Mutating an antibody Fv against a Lachnospiraceae cupin

The target was a cupin from Lachnospiraceae: MKKYSWDGKKGFGVFEESGQWRIAHHVYEETVNGMAAAGTWGIHRDSDEVFVLIRGSAALAVKGAEEDGRMSVFQLEKKQIYMVEAGEPHILILKEDTEVLVIENRNMDNSVKFAAQPEEKEKIETFMKGDIVA

The starting Fv, with each chain numbered sequentially: VH: EVQLQQPGPVLVKPGASVRMSCKASGYTSTDLRINWVKQSHGKSLEWIGIITDGKPKAKYNQKFKGKATLTVDTSSSTAYMELNSLTSEDSAVYYCTRWTWDAESDERKVYWGQGTSVTVSS VL: DVVLTQTPLSLPVNIGDQASISCKSTKSLLYIGFLNFLDWYLQKPGQSPQLLIYLASNRKSGVPDRFSGSGSGTDFTLKISRVEAEDLGVYYCFQDLYDYTFGSGTKLEIK

In silico complex, binder last:
Amino acid sequence: MKKYSWDGKKGFGVFEESGQWRIAHHVYEETVNGMAAAGTWGIHRDSDEVFVLIRGSAALAVKGAEEDGRMSVFQLEKKQIYMVEAGEPHILILKEDTEVLVIENRNMDNSVKFAAQPEEKEKIETFMKGDIVA
Amino acid sequence: EVQLQQPGPVLVKPGASVRMSCKASGYTSTDLRINWVKQSHGKSLEWIGIITDGKPKAKYNQKFKGKATLTVDTSSSTAYMELNSLTSEDSAVYYCTRWTWDAESDERKVYWGQGTSVTVSS
Amino acid sequence: DVVLTQTPLSLPVNIGDQASISCKSTKSLLYIGFLNFLDWYLQKPGQSPQLLIYLASNRKSGVPDRFSGSGSGTDFTLKISRVEAEDLGVYYCFQDLYDYTFGSGTKLEIK
């Protein structure tokens, strides 16, 4: 049995790799996972990515893999598990004092990033400024 | 810095097998994901397959099923390709390569070995 | 079964000329409405291929801005606005949406 604790290190970090998967985390850092970094979609082509809100407030933006690529933005809720599927574009946005657990494949090499359109970025900004409690 | 090291030229006889290595260094991860590519003289590049330490471990271009066998030794960070039943059509340069998205530069990066030249002659 | 067909197969140019290379795919490389999984490589004599353009139009850092990529779906173009001596070699398009496929190649050479 192994136990891992948050040590206050900001940004993205890995707690442990185990077999083909890893336990990782996001801790708020404005330029890494805050609103300032919310201009770039990420895709992991070979891995699902699981997010669990531990404390604070975070949003998850996703787009469909369909041709029209419809965008949605969700508030992460405690006691909920969110899985972004392989091939699904996403952006995770943390507010201050926020910690999110991440579970994903150990190897993330087959990933791609691309710029969000101005309209998409504005939608995320508007969502983050509003009351994101449902 | 990621580097892929391949052995120098080899000369082999028809009907034999050859096994070549691709040693990876400079990785920040303990896993391997290595593609193999064939280039015959005067011809285009052909993808042979990919080897990982995941599941499935290997995926092959249908053209190379039965010809190529891909393996990996994670303890030595080395990928291997074996070509069997060699003919003159197997004479080529064989590259190992890794394609990734680099987090620091936020762009696609591709790392190539220098290639192993295989010559099949009687 | 994706086939990438490049035209021309040989492209003789003078230094300073504009060059244009076409790549056509038998299947659409368009993913999620606007993302095209098509890269361009240059292989100089005696060297491994080097990445120039990824996702149809994104120039890799360190690649001169005289290189540009365009196109979508099944039809793609690489342009070199003013050819220099170091641009000579064989150009390949490449797709990784449906396994991995290289194009037929285009040799850029001096007239």

All structures and changes in binding described here were predicted by computer, and none was measured.

The first round tested heavy p.Asp53Leu in CDR-H2, where the aspartate formed a salt bridge with target Arg106. Predicted affinity was about the same, and the starting design remained the current lead. Leucine made no lasting contact with the target, while heavy Arg33 settled against target Asn107. The salt bridge was probably worth little, or small adjustments nearby made up for it.

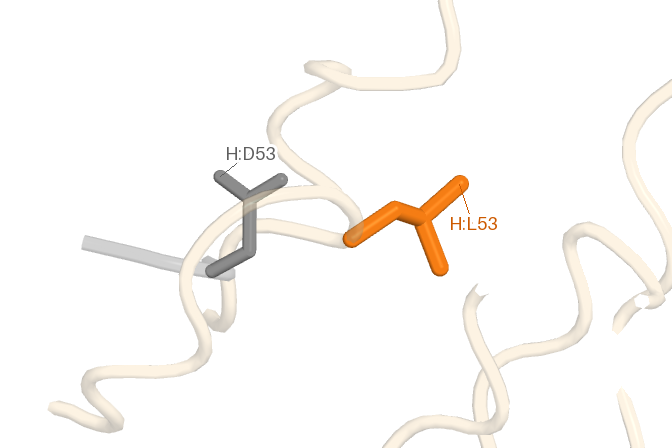
Heavy p.Asp53Leu, with the old binder overlaid on the new pose, the old side chain gray and the new one orange; target residues, blue in close-ups, are too distant to appear here. These views use one predicted model apiece and draw its polar contacts as dashes; the description keeps to bonds found in a majority of the models.

Round two introduced heavy p.Asp31Thr in CDR-H1. The aspartate lay against target Asn107 and hydrogen-bonded to it. The mutant came out ahead in the prediction and became the current lead. Threonine kept both interactions and also rested on target Arg106, while heavy Arg33 gained contact with target Asn107. A hydroxyl paired with a methyl group likely allowed extra packing without sacrificing the hydrogen bond.

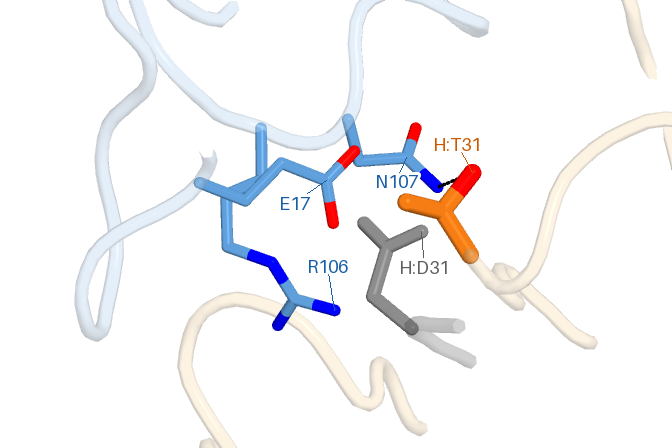
Heavy p.Asp31Thr beside target Glu17, Arg106 and Asn107.

In round three, light p.Leu97Glu replaced a CDR-L3 leucine that only grazed target Arg45. The mutation was predicted to be tolerated, without a gain, and was not kept. Glutamate formed a salt bridge with that arginine, but the cost of shedding water from the new charge may have cancelled the benefit.

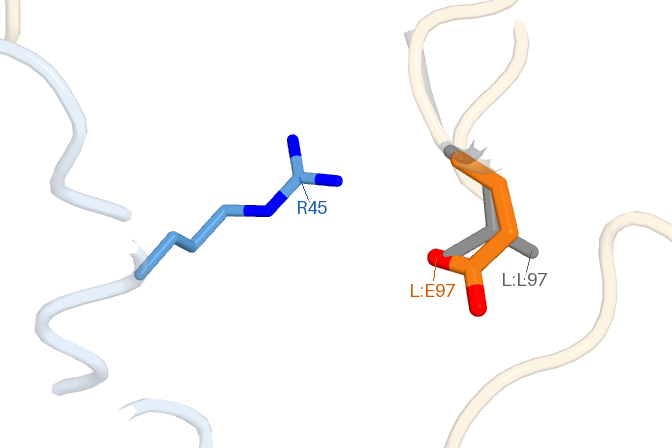
Light p.Leu97Glu with target Arg45.

Round four combined heavy p.Arg98Ser + p.Trp101Asp in CDR-H3. The arginine formed a salt bridge with target Asp109, and the tryptophan covered target Ser111, Val112 and Lys113. Predicted affinity was lower, so the current lead stood. Serine had no stable partner, and heavy Thr100 lost its hydrogen bond to target Asp109. The new aspartate touched target Ser111 and paired with Lys113, but no longer packed against Val112. The new ion pair apparently could not repay these losses, although the two mutations' effects could not be separated.

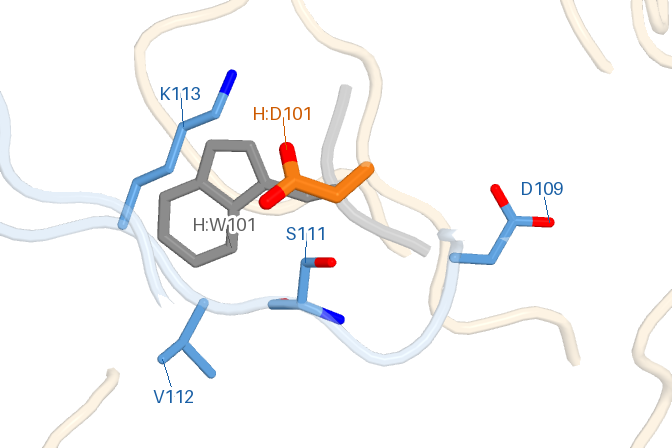
Heavy p.Trp101Asp with target Asp109, Ser111, Val112 and Lys113.

Round five brought heavy p.Lys55Leu + light p.Phe34Leu. The lysine, in CDR-H2, met target Gln20 through packing and a backbone hydrogen bond; the phenylalanine, in CDR-L1, lay against target Lys63 and Phe114. The pair was predicted to be advantageous, and both mutations entered the current lead. Each leucine kept its predecessor's packing partners, and the hydrogen bond disappeared. These contacts did not explain the gain, and neither mutation could be credited alone.

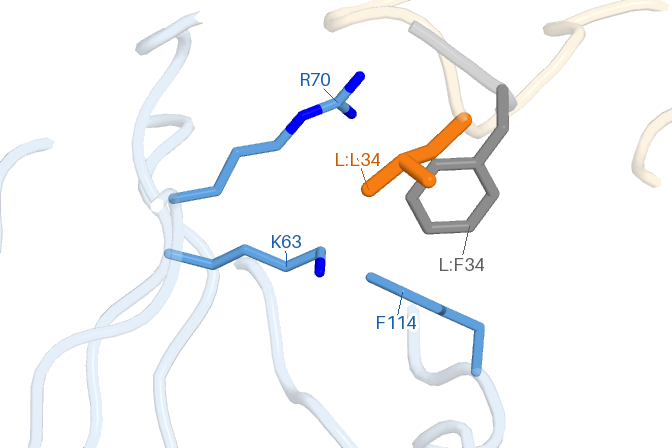
Light p.Phe34Leu near target Lys63, Arg70 and Phe114.

Round six made heavy p.Leu55Phe, enlarging the newly installed leucine that touched target Gln20. This variant came out behind in the prediction and was dropped. Phenylalanine still met target Gln20 and added a backbone hydrogen bond to Asn105. Heavy Asp53 gained bonds to target Arg106, but heavy Arg33 lost its packing against target Asp109. The rigid ring may have shifted the loops unfavorably despite the added bonds.

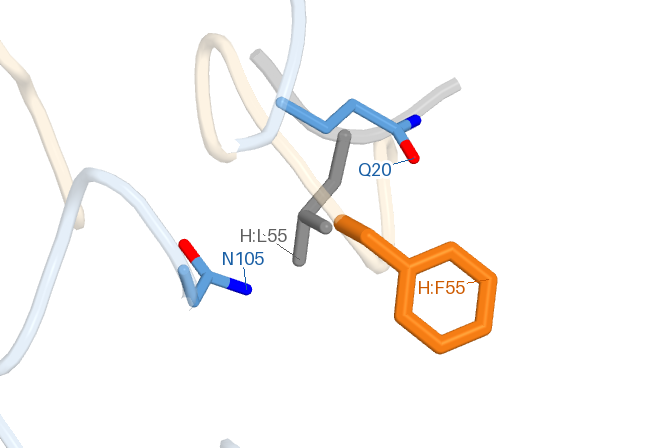
Heavy p.Leu55Phe with target Gln20 and Asn105.

In round seven, heavy p.Asp53Glu lengthened an aspartate that by then only brushed target Arg106. Predicted affinity hardly moved, and the aspartate stayed. Glutamate made the same marginal contact, suggesting again that little depended on this side chain.

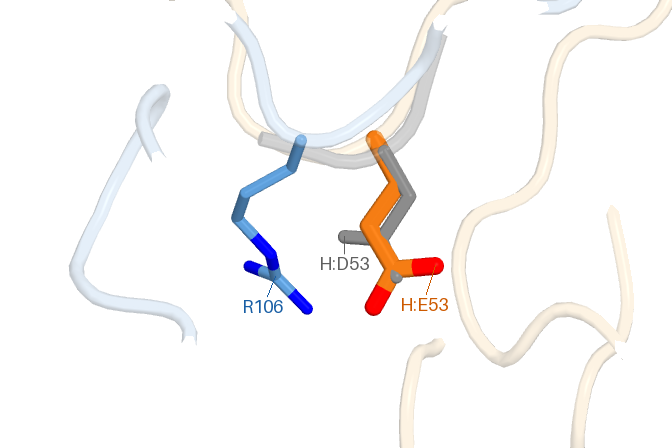
Heavy p.Asp53Glu beside target Arg106.

Round eight tested heavy p.Leu32Lys in CDR-H1, where the leucine made faint contact with target Asn107. The mutation was predicted to be damaging and was discarded. The lysine residue gained a backbone hydrogen bond to that asparagine, and heavy Asp53 paired with target Arg106. However, heavy Thr30 lost its hydrogen bond to target Glu17, and heavy Thr31 lost both its bond to target Asn107 and its packing against Arg106. The likely cost lay in disturbing these neighbors.

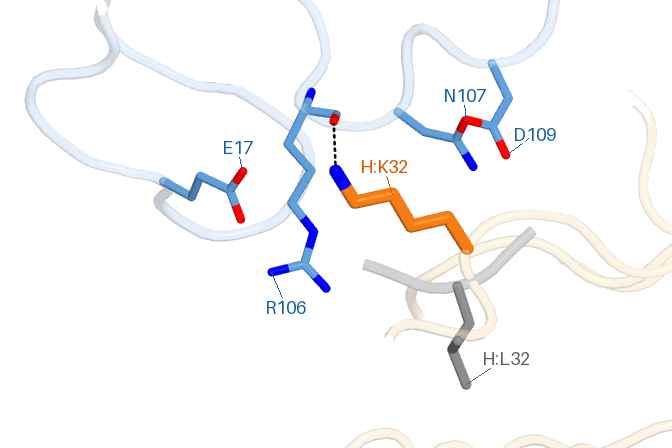
Heavy p.Leu32Lys with target Glu17, Arg106, Asn107 and Asp109.

Round nine examined heavy p.Tyr27Asn, at a CDR-H1 position with no persistent target contact. The variant came out level in the prediction, leaving the current lead unchanged. Asparagine did not engage the target either, which probably explained the indifference.

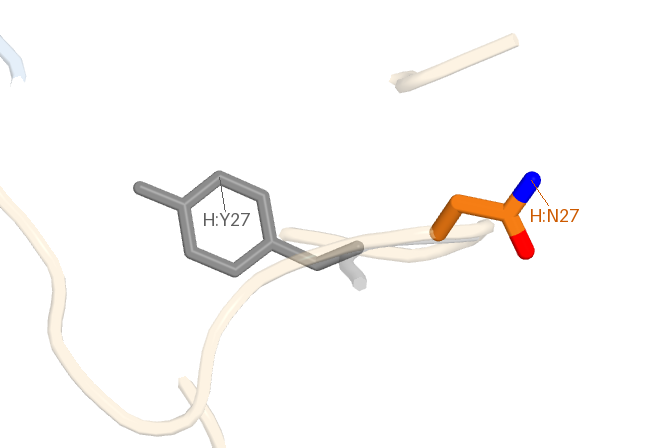
Heavy p.Tyr27Asn, with the old binder overlaid on the new pose and no target residue near enough to draw.

In round ten, heavy p.Thr52Ser removed a methyl group from a CDR-H2 residue resting on target Asn107. Predicted affinity was higher, and the variant became the current lead. Serine only skimmed the asparagine, and heavy Leu55 lost its packing against target Gln20. In exchange, heavy Asp53 packed against target Arg106 and heavy Gly54 made a backbone hydrogen bond to target Asn105. The smaller side chain may have let the loop settle into a better fit.

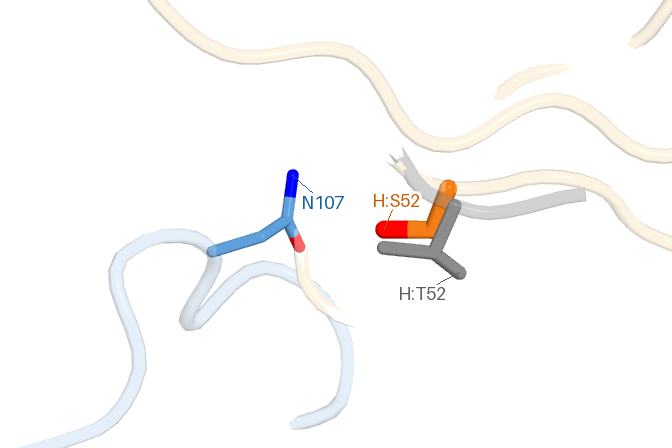
Heavy p.Thr52Ser next to target Asn107.

Round eleven applied heavy p.Arg98Asn to the arginine paired with target Asp109. The design fell behind the current lead in the prediction and was set aside. Asparagine scarcely reached the aspartate, and packing was lost between heavy Arg33 and target Asp109 and between heavy Asp53 and target Arg106. Consistent with round four, this suggested that the site needed a long, positively charged side chain.

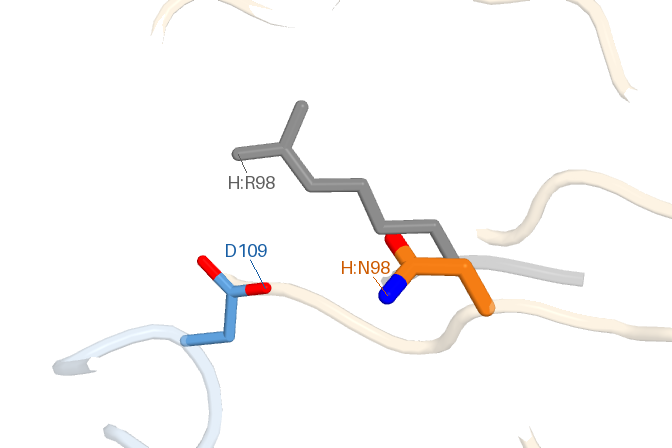
Heavy p.Arg98Asn with target Asp109.

Round twelve restored a starting residue through heavy p.Thr31Asp. The threonine lay against target Arg106 and Asn107, hydrogen-bonding to the latter. Predicted affinity was much lower, and threonine was retained. Aspartate kept the same direct contacts, and heavy Leu55 returned to target Gln20, but the two contacts gained in round ten vanished, as did packing between heavy Arg33 and target Asp109. A carboxylate here was perhaps costly to bury and poorly suited to the new arrangement of CDR-H2.

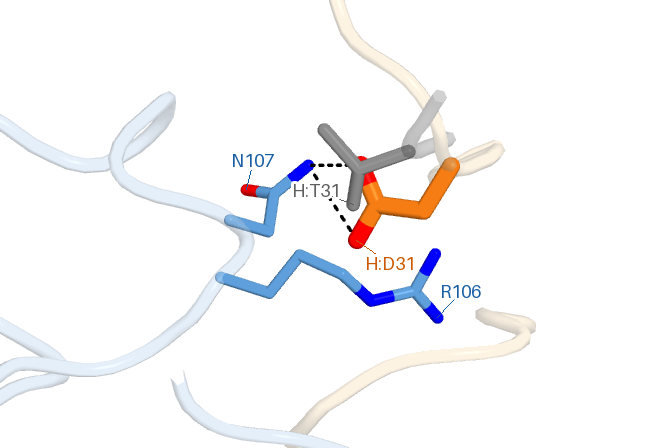
Heavy p.Thr31Asp beside target Arg106 and Asn107.

In round thirteen, light p.Leu35Met altered a CDR-L1 leucine lying against target Phe114. The mutation was predicted to be damaging, so leucine stayed. Methionine reached target Ile43 and Val112 as well as Phe114, and light Tyr31 also met target Ile43. The broader contact did not account for the result; one possibility was the cost of immobilizing a more flexible side chain.

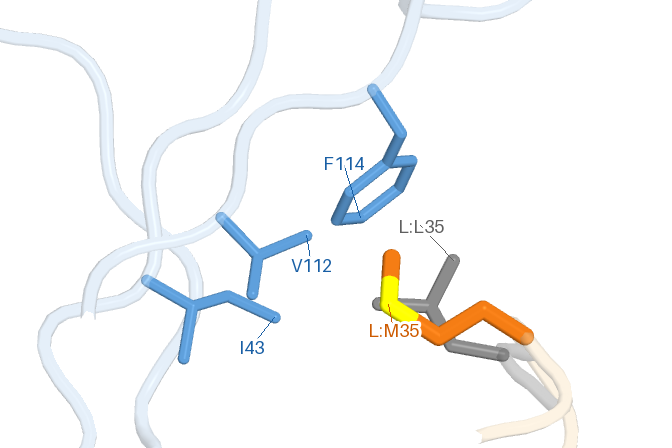
Light p.Leu35Met with target Ile43, Val112 and Phe114.

Round fourteen joined heavy p.Asp53Glu + light p.Ile32Tyr. The aspartate had both packing and a salt bridge with target Arg106, and the isoleucine, in CDR-L1, sat on target Ala65 and Pro89. The combination came out behind in the prediction and was not adopted. Glutamate left the arginine and only brushed target Gly19 and Gln20, while tyrosine kept the isoleucine's partners and added target Gly64. Either the bulky ring or the lost ion pair could have been responsible, since glutamate had been tested alone only in an earlier lead.

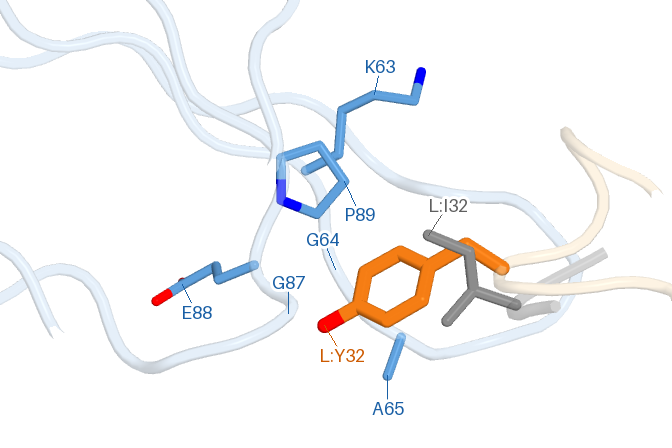
Light p.Ile32Tyr among target residues including Gly64, Ala65 and Pro89.

Round fifteen tried light p.Ile32Val, shortening the same isoleucine over target Ala65 and Pro89. Predicted affinity was lower, and the current lead held. Valine touched both residues and light Tyr31 gained contact with target Ile43, but heavy Thr31 lost its packing against target Arg106. The shorter side chain probably filled this nonpolar site less completely.

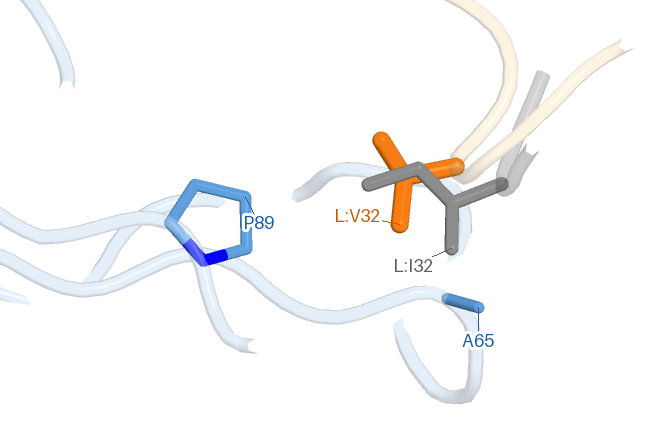
Light p.Ile32Val with target Ala65 and Pro89.

The best design overall was the one from round ten, carrying heavy p.Asp31Thr + p.Thr52Ser + p.Lys55Leu and light p.Phe34Leu. It came out far ahead of the start in the prediction, with moderate confidence in its modelled interface.

Its sequence was: VH: EVQLQQPGPVLVKPGASVRMSCKASGYTSTTLRINWVKQSHGKSLEWIGIISDGLPKAKYNQKFKGKATLTVDTSSSTAYMELNSLTSEDSAVYYCTRWTWDAESDERKVYWGQGTSVTVSS VL: DVVLTQTPLSLPVNIGDQASISCKSTKSLLYIGLLNFLDWYLQKPGQSPQLLIYLASNRKSGVPDRFSGSGSGTDFTLKISRVEAEDLGVYYCFQDLYDYTFGSGTKLEIK

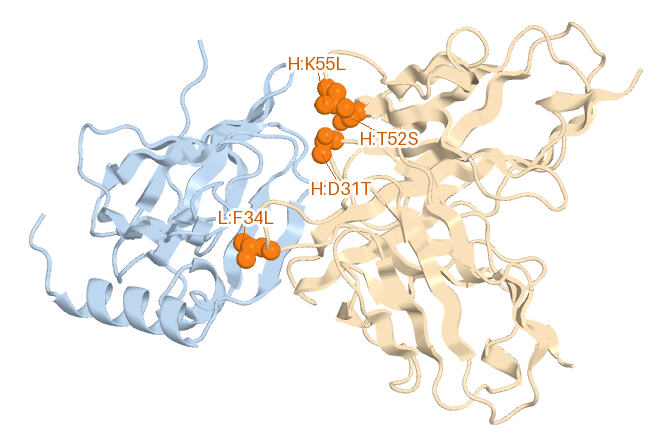
The whole final complex, with the target pale blue, the binder pale orange and side chains that differ from the start as orange spheres.

The predictions favored a binder that met the target loop around Arg106, Asn107 and Asp109 with polar heavy-chain residues. The best-supported choices were a neutral threonine at heavy 31, a small serine at heavy 52 and an arginine at heavy 98 to pair with target Asp109. Around them, heavy Trp101 covered the target strand from Ser111 to Lys113. Salt bridges, never tested directly, joined heavy Arg33, heavy Asp106 and light Asp96 to target Asp46, Lys113 and Arg45, respectively.

In CDR-L1, the predictions favored medium-sized, branched nonpolar side chains: light Ile32 on target Ala65 and Pro89, and light Leu35 on target Phe114. Leucines at light 34 and heavy 55 were favored as a pair. Heavy 27, heavy 53 and light 97 tolerated the single mutations tried without benefiting. The predictions argued against aspartate at heavy 31, lysine at heavy 32, phenylalanine at heavy 55, short neutral residues at heavy 98, valine at light 32 and methionine at light 35, even where the replacement added contacts of its own.